An arginine on one strand of the target forms salt bridges with a pair of aspartates in the starting nanobody. The target is a Caballeronia protein described as required for attachment to host cells, or possibly one domain of it. All structures and binding effects here are predictions; nothing has been measured.

Target sequence: MTAITWVLAADSSRARIFETRGLTLDLQQVEDIRNPAVRAADSTDKDRESFARSVAAFLEESRLRHRFDRLRLAVESSFLDVLDEHLSSETRKLVYEKRSNDASSIDTQDARHARR

Starting nanobody: QVQLQESGGGLVQAGGSLRLSCAASGRTFNIYIMGWFRQAPGKEREFVATIDWGDGTTYYTDSVKGRFTISRDNAKNTVYLQMNSLKPDDTAVYYCAALGLNLNLYDDKQADDYWGQGTQVTVSS

Here is the predicted structure of the unmutated complex.
Amino acid sequence: MTAITWVLAADSSRARIFETRGLTLDLQQVEDIRNPAVRAADSTDKDRESFARSVAAFLEESRLRHRFDRLRLAVESSFLDVLDEHLSSETRKLVYEKRSNDASSIDTQDARHARR
Amino acid sequence: QVQLQESGGGLVQAGGSLRLSCAASGRTFNIYIMGWFRQAPGKEREFVATIDWGDGTTYYTDSVKGRFTISRDNAKNTVYLQMNSLKPDDTAVYYCAALGLNLNLYDDKQADDYWGQGTQVTVSS
Repeated sequence: MTAITWVLAADSSRARIFETRGLTLDLQQVEDIRNPAVRAADSTDKDRESFARSVAAFLEESRLRHRFDRLRLAVESSFLDVLDEHLSSETRKLVYEKRSNDASSIDTQDARHARR
Repeated sequence: QVQLQESGGGLVQAGGSLRLSCAASGRTFNIYIMGWFRQAPGKEREFVATIDWGDGTTYYTDSVKGRFTISRDNAKNTVYLQMNSLKPDDTAVYYCAALGLNLNLYDDKQADDYWGQGTQVTVSS
């Protein structure tokens, strides 16, 4: 039996979830959650909190349905703080790696990525 | 980009052992998983063994469990495949492979895979 790994890539506007099983070099998107309150960069703290709660709820529901065994976070740092406050203790136990995924850092830190 | 260089293939009698090595160079900090795939004549390339770069968790295809061991040397960005109790059915070209993750939320390209040139392993009876 091969462990199912989910990778959450997210900021305050969007959360994408990818799945891999370690037996292939495939990374399949399994969910794409958009913050319904945000079309502009100026989302409110309330909207960000609500989105983090929605993402955490989706992860908990998915954990309860046994959809993944391990979780890797690649989340923009300010949103990571908010999200981490809403993760259930059981979901948090499945996080084996966290990495800040700041959009500006990603662009200027291209040497830290395997592409581009 | 990541470059992968394999070594260690060759001809060996059934029951024998070989150790494959694969050194990664270039932008290796984004590597998520690294390991070995193989392709026998007339067959599709198949998964053999991989190792998660984050926590070292290993994965094996069923036919090699207990006989093959994947390991890594983080200082050298190198993975090894120790192949024991080799059988004629293990004859194949073995490819080192790696998956690098690019998790830009707004880019369609989320990952790159990298492949070595392959090294022949031949197991005679």

Numbering is sequential along each chain, not an antibody scheme, and all substitutions are in the binder. At the start, CDR2 meets that arginine, target Arg70, with Asp52, Asp55 and Thr57. Binder Phe37, Leu99, Asp113 and Trp115 gather around the target's loop residue Leu25, while CDR3 residues 105 to 107 lie along the target between Ala9 and Arg16.

The first mutant, Tyr106Phe in CDR3, is predicted to weaken binding. The tyrosine hydrogen-bonds to target Asp11, and with phenylalanine the binder cannot be placed reliably. Only the hydroxyl differs, which suggests that losing this bond is costly when nothing compensates.

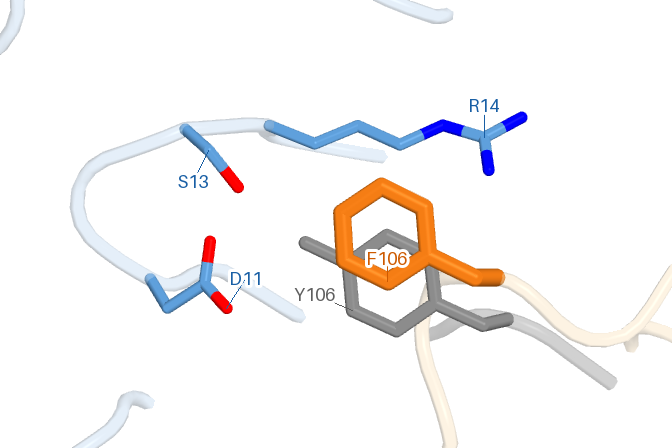
Tyr106Phe beside target Asp11, Ser13 and Arg14, with the old side chain gray, the new one orange and target residues blue. Here and below, any dashes link polar atoms that lie close in one sampled model; only those that persist from model to model count as bonds in the text.

With Asn30Asp/Ile33Ala/Asp112Phe, the modelled interface deteriorates sharply. Of the original residues, only Ile33 in CDR1 has a steady contact, against target Gly22. Shortening it may remove useful packing, but the mutant's binding mode is uncertain and any of the substitutions could be responsible.

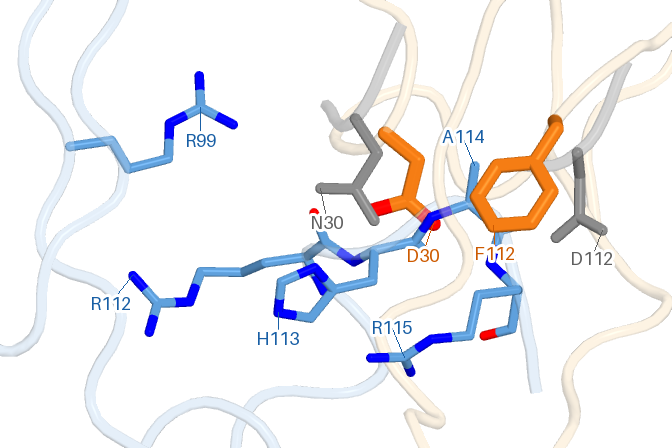
Asn30Asp and Asp112Phe laid onto the earlier pose, with target Arg99 and Arg112 to Arg115.

The calculation disfavors Asn104Tyr/Asp107Asn/Tyr114Phe, all in CDR3. In the starting binder, Asn104 only grazes the target, Asp107 makes a backbone hydrogen bond to target Arg16, and Tyr114 has no lasting contact. No dependable pose emerges for the mutant, so the contacts leave the loss unexplained.

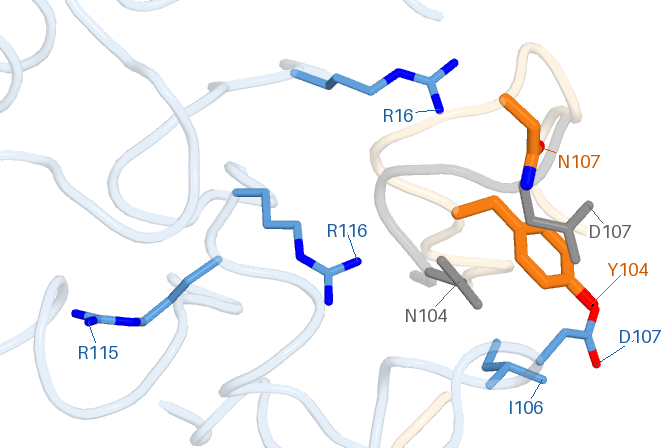
Asn104Tyr and Asp107Asn near target Arg16, Ile106, Arg115 and Arg116.

Asn30Thr/Leu99Met is predicted to be neutral. In CDR1, Thr30 gains contact with target Arg99, and in CDR3 the longer Met99 reaches beyond target Leu25 to Asp26 and Leu27. The pose shifts, bringing binder Tyr59 onto target Leu23 but taking binder Leu101 off target Leu27. Gains and losses may cancel, and the pair is not kept.

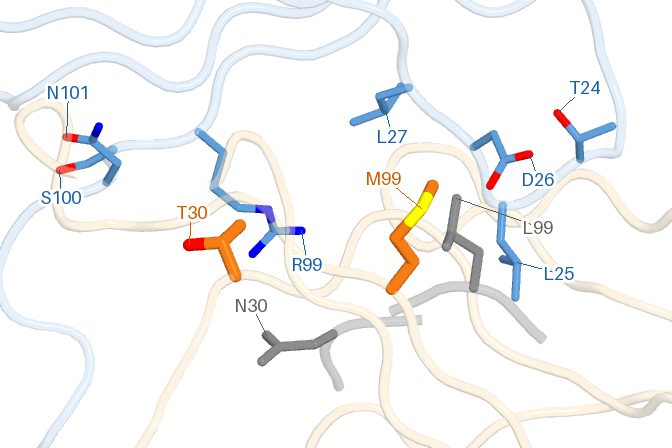
Leu99Met and Asn30Thr with target Thr24 to Leu27 and Arg99 to Asn101.

Leu101Ala/Tyr106His is predicted to be deleterious. These CDR3 substitutions trim a leucine resting on target Leu27 and replace the partner of target Asp11 with a shorter side chain. Either could matter, and the resulting complex is too uncertain to distinguish them. The starting sequence remains the working design.

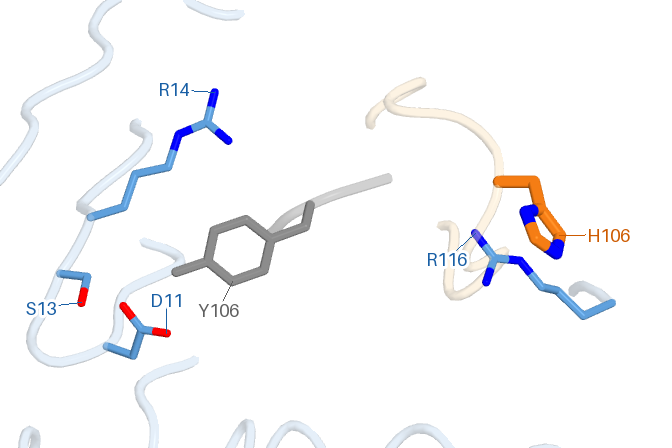
Tyr106His laid onto the earlier pose, with target Asp11, Ser13, Arg14 and Arg116.

With Phe29Ser/Asp113Thr, the modelled interface improves. In CDR1, Phe29 lies against target Arg112 and His113, whereas serine only brushes target Arg99. In CDR3, position 113 stays on target Leu25, where an uncharged threonine may suit the nonpolar neighbor better than aspartate. The pose also shifts: binder Ile33 and Thr50 move their contacts from target Gly22 to Leu23, which binder Phe47 leaves. Neither substitution can take sole credit, and both enter the working design.

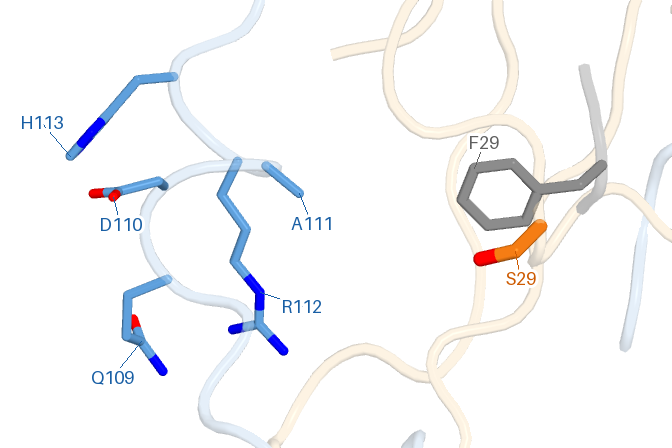
Phe29Ser with the target stretch from Gln109 to His113.

Asp55Gly in CDR2 is predicted to weaken binding. The aspartate forms a salt bridge with target Arg70 and leans on Tyr96, while glycine hardly reaches target Tyr96 and Glu97. The binder shifts, and its Thr50 loses the hydrogen bond to the backbone of target Leu23. Removing a charged partner of Arg70 is the likely cause.

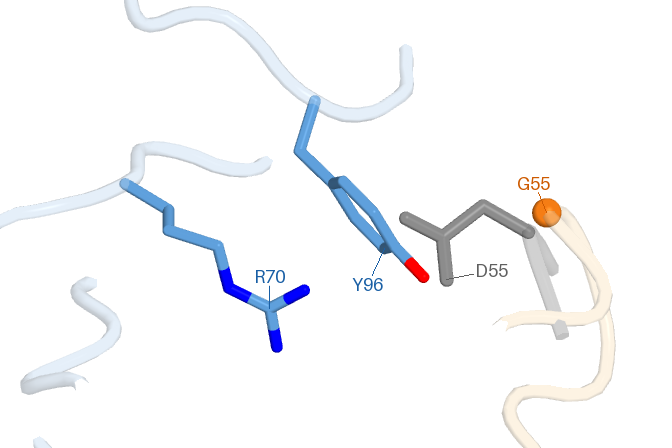
Asp55Gly beside target Arg70 and Tyr96.

Tyr32Arg/Asp52Gly is disfavored by the calculation. In CDR1, a ring covering target Val7, Leu27 and Arg72 gives way to a positive charge close to that same arginine. In CDR2, glycine gives up all the contacts of Asp52, including its salt bridge to target Arg70 and hydrogen bond to Tyr96. Repulsion and lost pairing are both plausible causes.

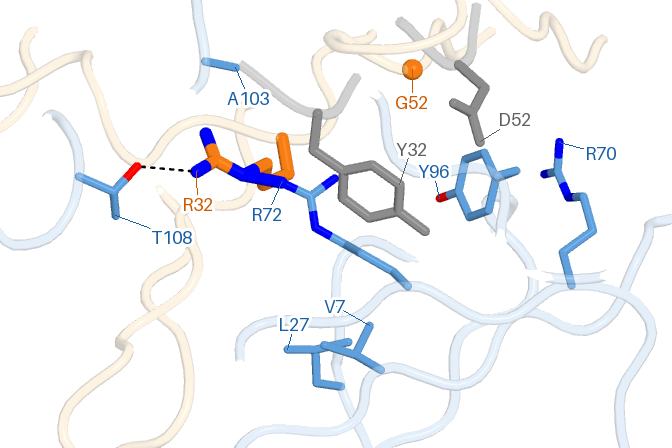
Tyr32Arg and Asp52Gly among target Val7, Leu27, Arg70, Arg72 and Tyr96.

For Thr50Leu/Tyr106Phe/Asp107Ile, the modelled interface deteriorates. Leu50 in CDR2 touches target Leu23 but lacks the hydroxyl that bonds to its backbone, and binder Phe106 loses the bond to target Asp11. Binder Ile107 keeps the backbone bond to target Arg16 in the shifted pose. The result agrees with Tyr106Phe alone, although the other substitutions may contribute.

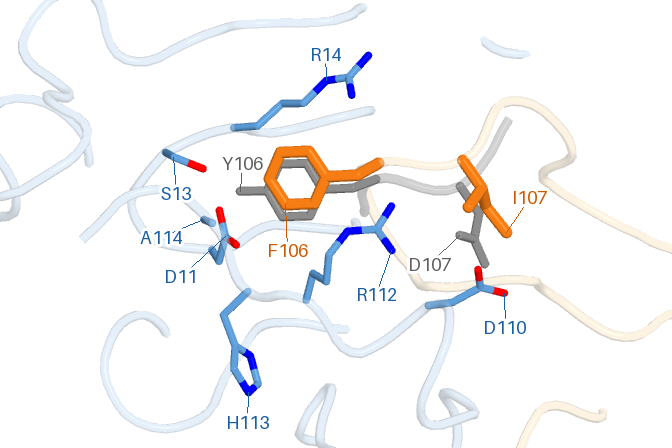
Tyr106Phe and Asp107Ile with target Asp11, Ser13, Arg14, Arg112 and His113.

Asp107His leaves predicted binding about the same. This CDR3 position goes from a backbone hydrogen bond with target Arg16 to a glancing contact, and binder Tyr32 and Leu103 lose some packing. The aspartate appears dispensable, but histidine offers no advantage and is not carried forward.

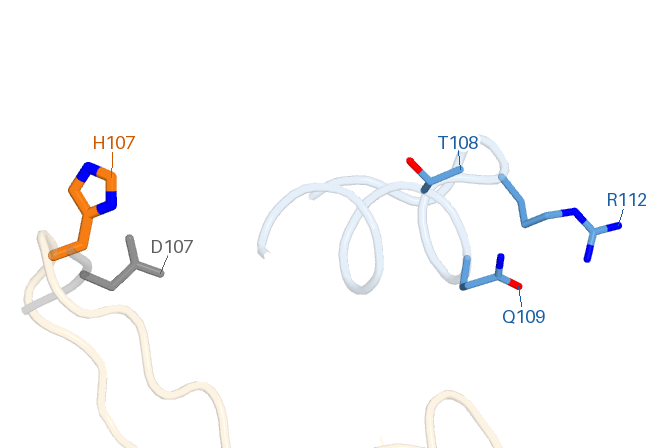
Asp107His near target Thr108, Gln109 and Arg112.

The calculation is indifferent to Asn104Asp. The CDR3 asparagine has no steady partner, and the aspartate only skims target Arg16. Without a salt bridge, the added charge probably has little to offer, and the working design stays as it is.

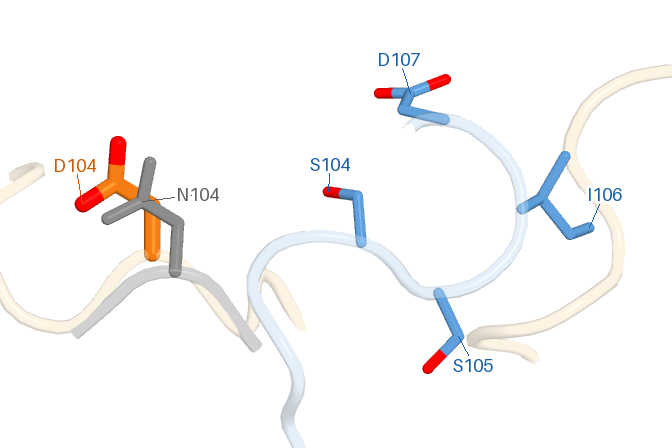
Asn104Asp with the target stretch from Ser104 to Asp107.

Tyr106Arg is predicted to be neutral. The hydrogen bond to target Asp11 disappears, and the arginine scarcely meets target Arg14. However, the pose shifts so that binder Asp108 forms a salt bridge with target Arg14 and binder Lys109 a backbone bond with target Arg16. These gains may explain why arginine is tolerated where phenylalanine is not. The working design keeps tyrosine.

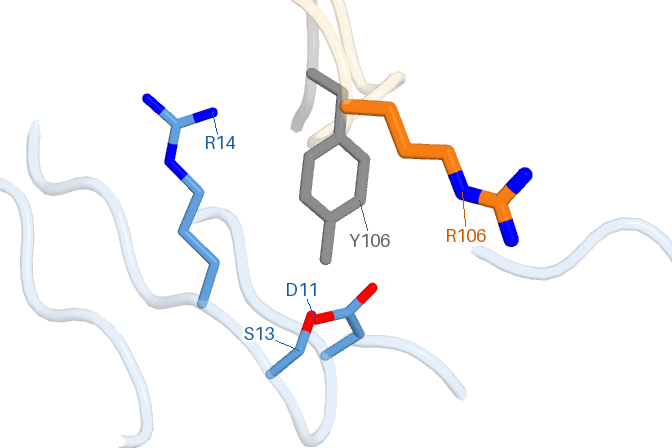
Tyr106Arg beside target Asp11, Ser13 and Arg14.

Leu105Tyr in CDR3 is predicted to be deleterious. Leucine nestles against target Ala9, Ala10, Asp11 and Arg16, with backbone bonds to Arg14 and Arg16. In the altered pose, tyrosine lies instead against target Ser13, Arg34 and Val38. The ring is probably too large for the original site, and its new contacts seem not to repay the loss.

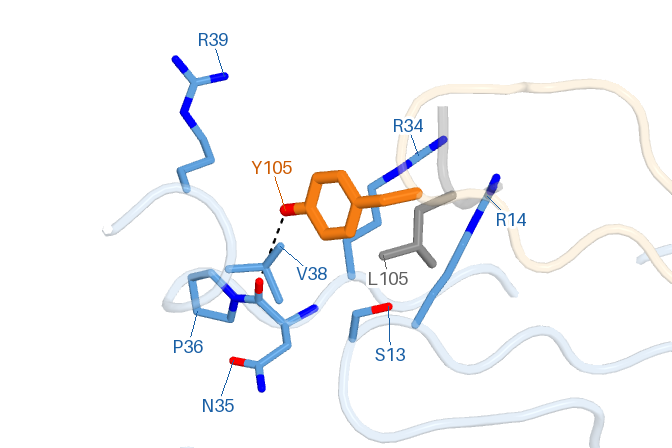
Leu105Tyr, with the old binder laid onto the new pose, near target Ser13, Arg14, Arg34 and Val38.

Thr57Leu in CDR2 is predicted to strengthen binding greatly. Threonine hydrogen-bonds to target Arg70; leucine gives up that bond but stays against the arginine and also reaches target Leu23. Binder Ile33 gains contact with target Leu25. With binder Asp52 and Asp55 already pairing with the charge, a nonpolar side chain between Leu23 and Arg70 is probably worth more than another polar partner. Leu57 joins the working design.

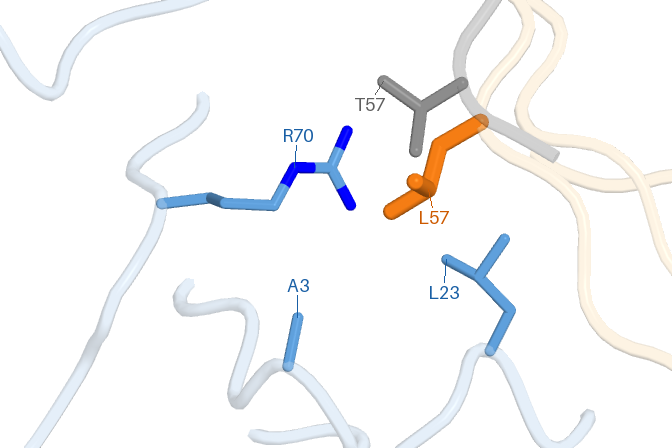
Thr57Leu with target Ala3, Leu23 and Arg70.

With Leu105Val, the modelled interface is about as good as before. Valine retains the packing against target Ala9 and Ala10 and the backbone bonds to Arg14 and Arg16, while binder Tyr106 gains a hydrogen bond to target Ser13. Set beside the tyrosine result, this suggests a site suited to compact aliphatic side chains. Leucine is retained.

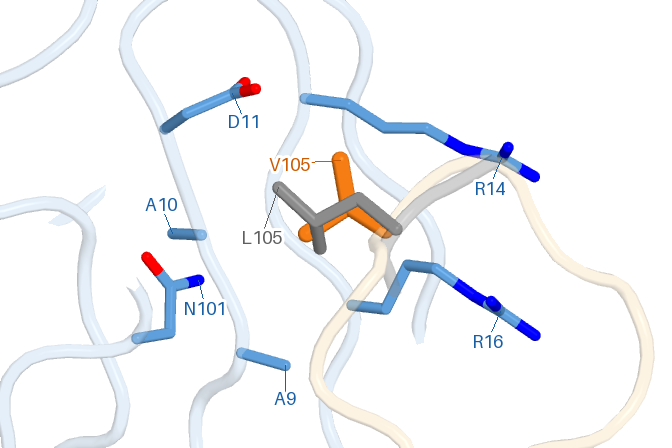
Leu105Val against target Ala9, Ala10, Asp11, Arg14 and Arg16.

Tyr32Phe/Gly54Ser/Tyr59Phe is favored by the calculation. In CDR1, Phe32 keeps target Val7 and Arg72 and adds Thr20. In CDR2, Ser54 settles against target Glu97, which glycine only grazes, and Phe59 stays on target Thr2, Gly22 and Leu23 while losing a hydrogen bond to the Ala3 backbone. Closer packing may explain the gain, though the contributions cannot be separated. All three are carried forward.

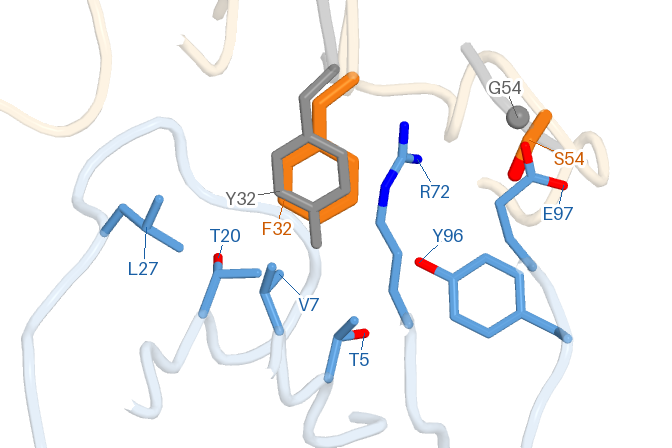
Tyr32Phe and Gly54Ser among target Val7, Thr20, Arg72, Tyr96 and Glu97.

Phe32Tyr/Asp55Thr/Asn104Val is predicted to be strongly deleterious. Binder Tyr32 loses contact with target Thr20, and Thr55 touches target Tyr96 and Glu97 but cannot form a salt bridge with Arg70. As the pose shifts, binder Asp52 also leaves target Arg70 for Arg72. New backbone bonds from binder Val104 to target Arg14 and Arg16 do not rescue the mutant. The lost pairing at Arg70 is a likely cause, consistent with Asp55Gly, but it is not isolated here.

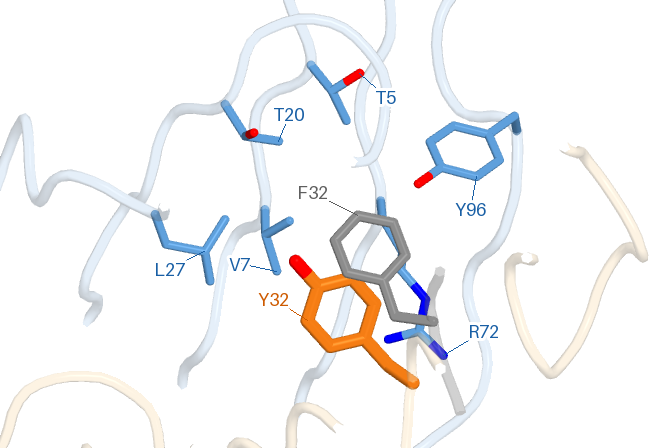
Phe32Tyr with target Thr5, Val7, Thr20, Leu27 and Arg72.

The best design overall is Phe29Ser/Tyr32Phe/Gly54Ser/Thr57Leu/Tyr59Phe/Asp113Thr, which is predicted to bind far better than the starting nanobody and has a confidently modelled interface.

Final sequence: QVQLQESGGGLVQAGGSLRLSCAASGRTSNIFIMGWFRQAPGKEREFVATIDWSDGLTFYTDSVKGRFTISRDNAKNTVYLQMNSLKPDDTAVYYCAALGLNLNLYDDKQADTYWGQGTQVTVSS

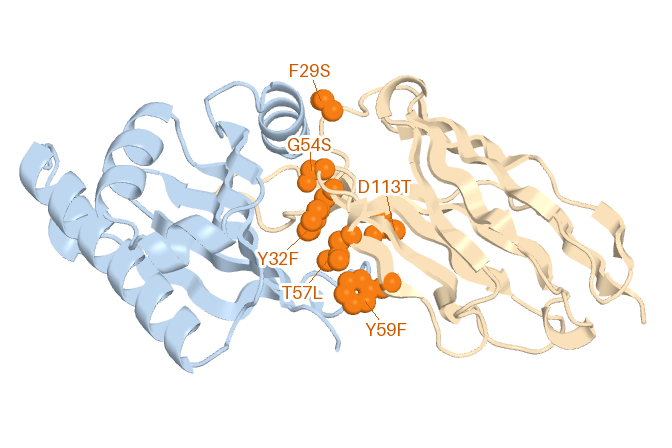
The whole final complex, with the target pale blue, the binder pale orange and side chains that differ from the start as orange spheres.

Against this target, the predictions favor a binder that gives target Arg70 both charge and packing: aspartates at binder positions 52 and 55, and a leucine at 57 that also reaches target Leu23. Nearby, they favor largely nonpolar cover, with binder Phe32 over target Val7, Thr20 and Arg72, and binder Ile33, Phe37, Phe59 and Leu99 along the target loop from Gly22 to Leu27. Binder Thr50 supplies a hydrogen bond to that loop's backbone. Serines at binder positions 29 and 54 and threonine at 113 are supported only as parts of combinations.

In CDR3, the predictions favor leucine or valine at 105, preserving the backbone bonds to target Arg14 and Arg16, and tyrosine at 106 for target Asp11, with arginine tolerated there. Binder positions 104 and 107 each accept a polar replacement without predicted gain. The changes to avoid are removing the acidic partners of target Arg70, putting a bulky ring at binder position 105 or phenylalanine at 106, and, less certainly, placing a positive charge beside target Arg72.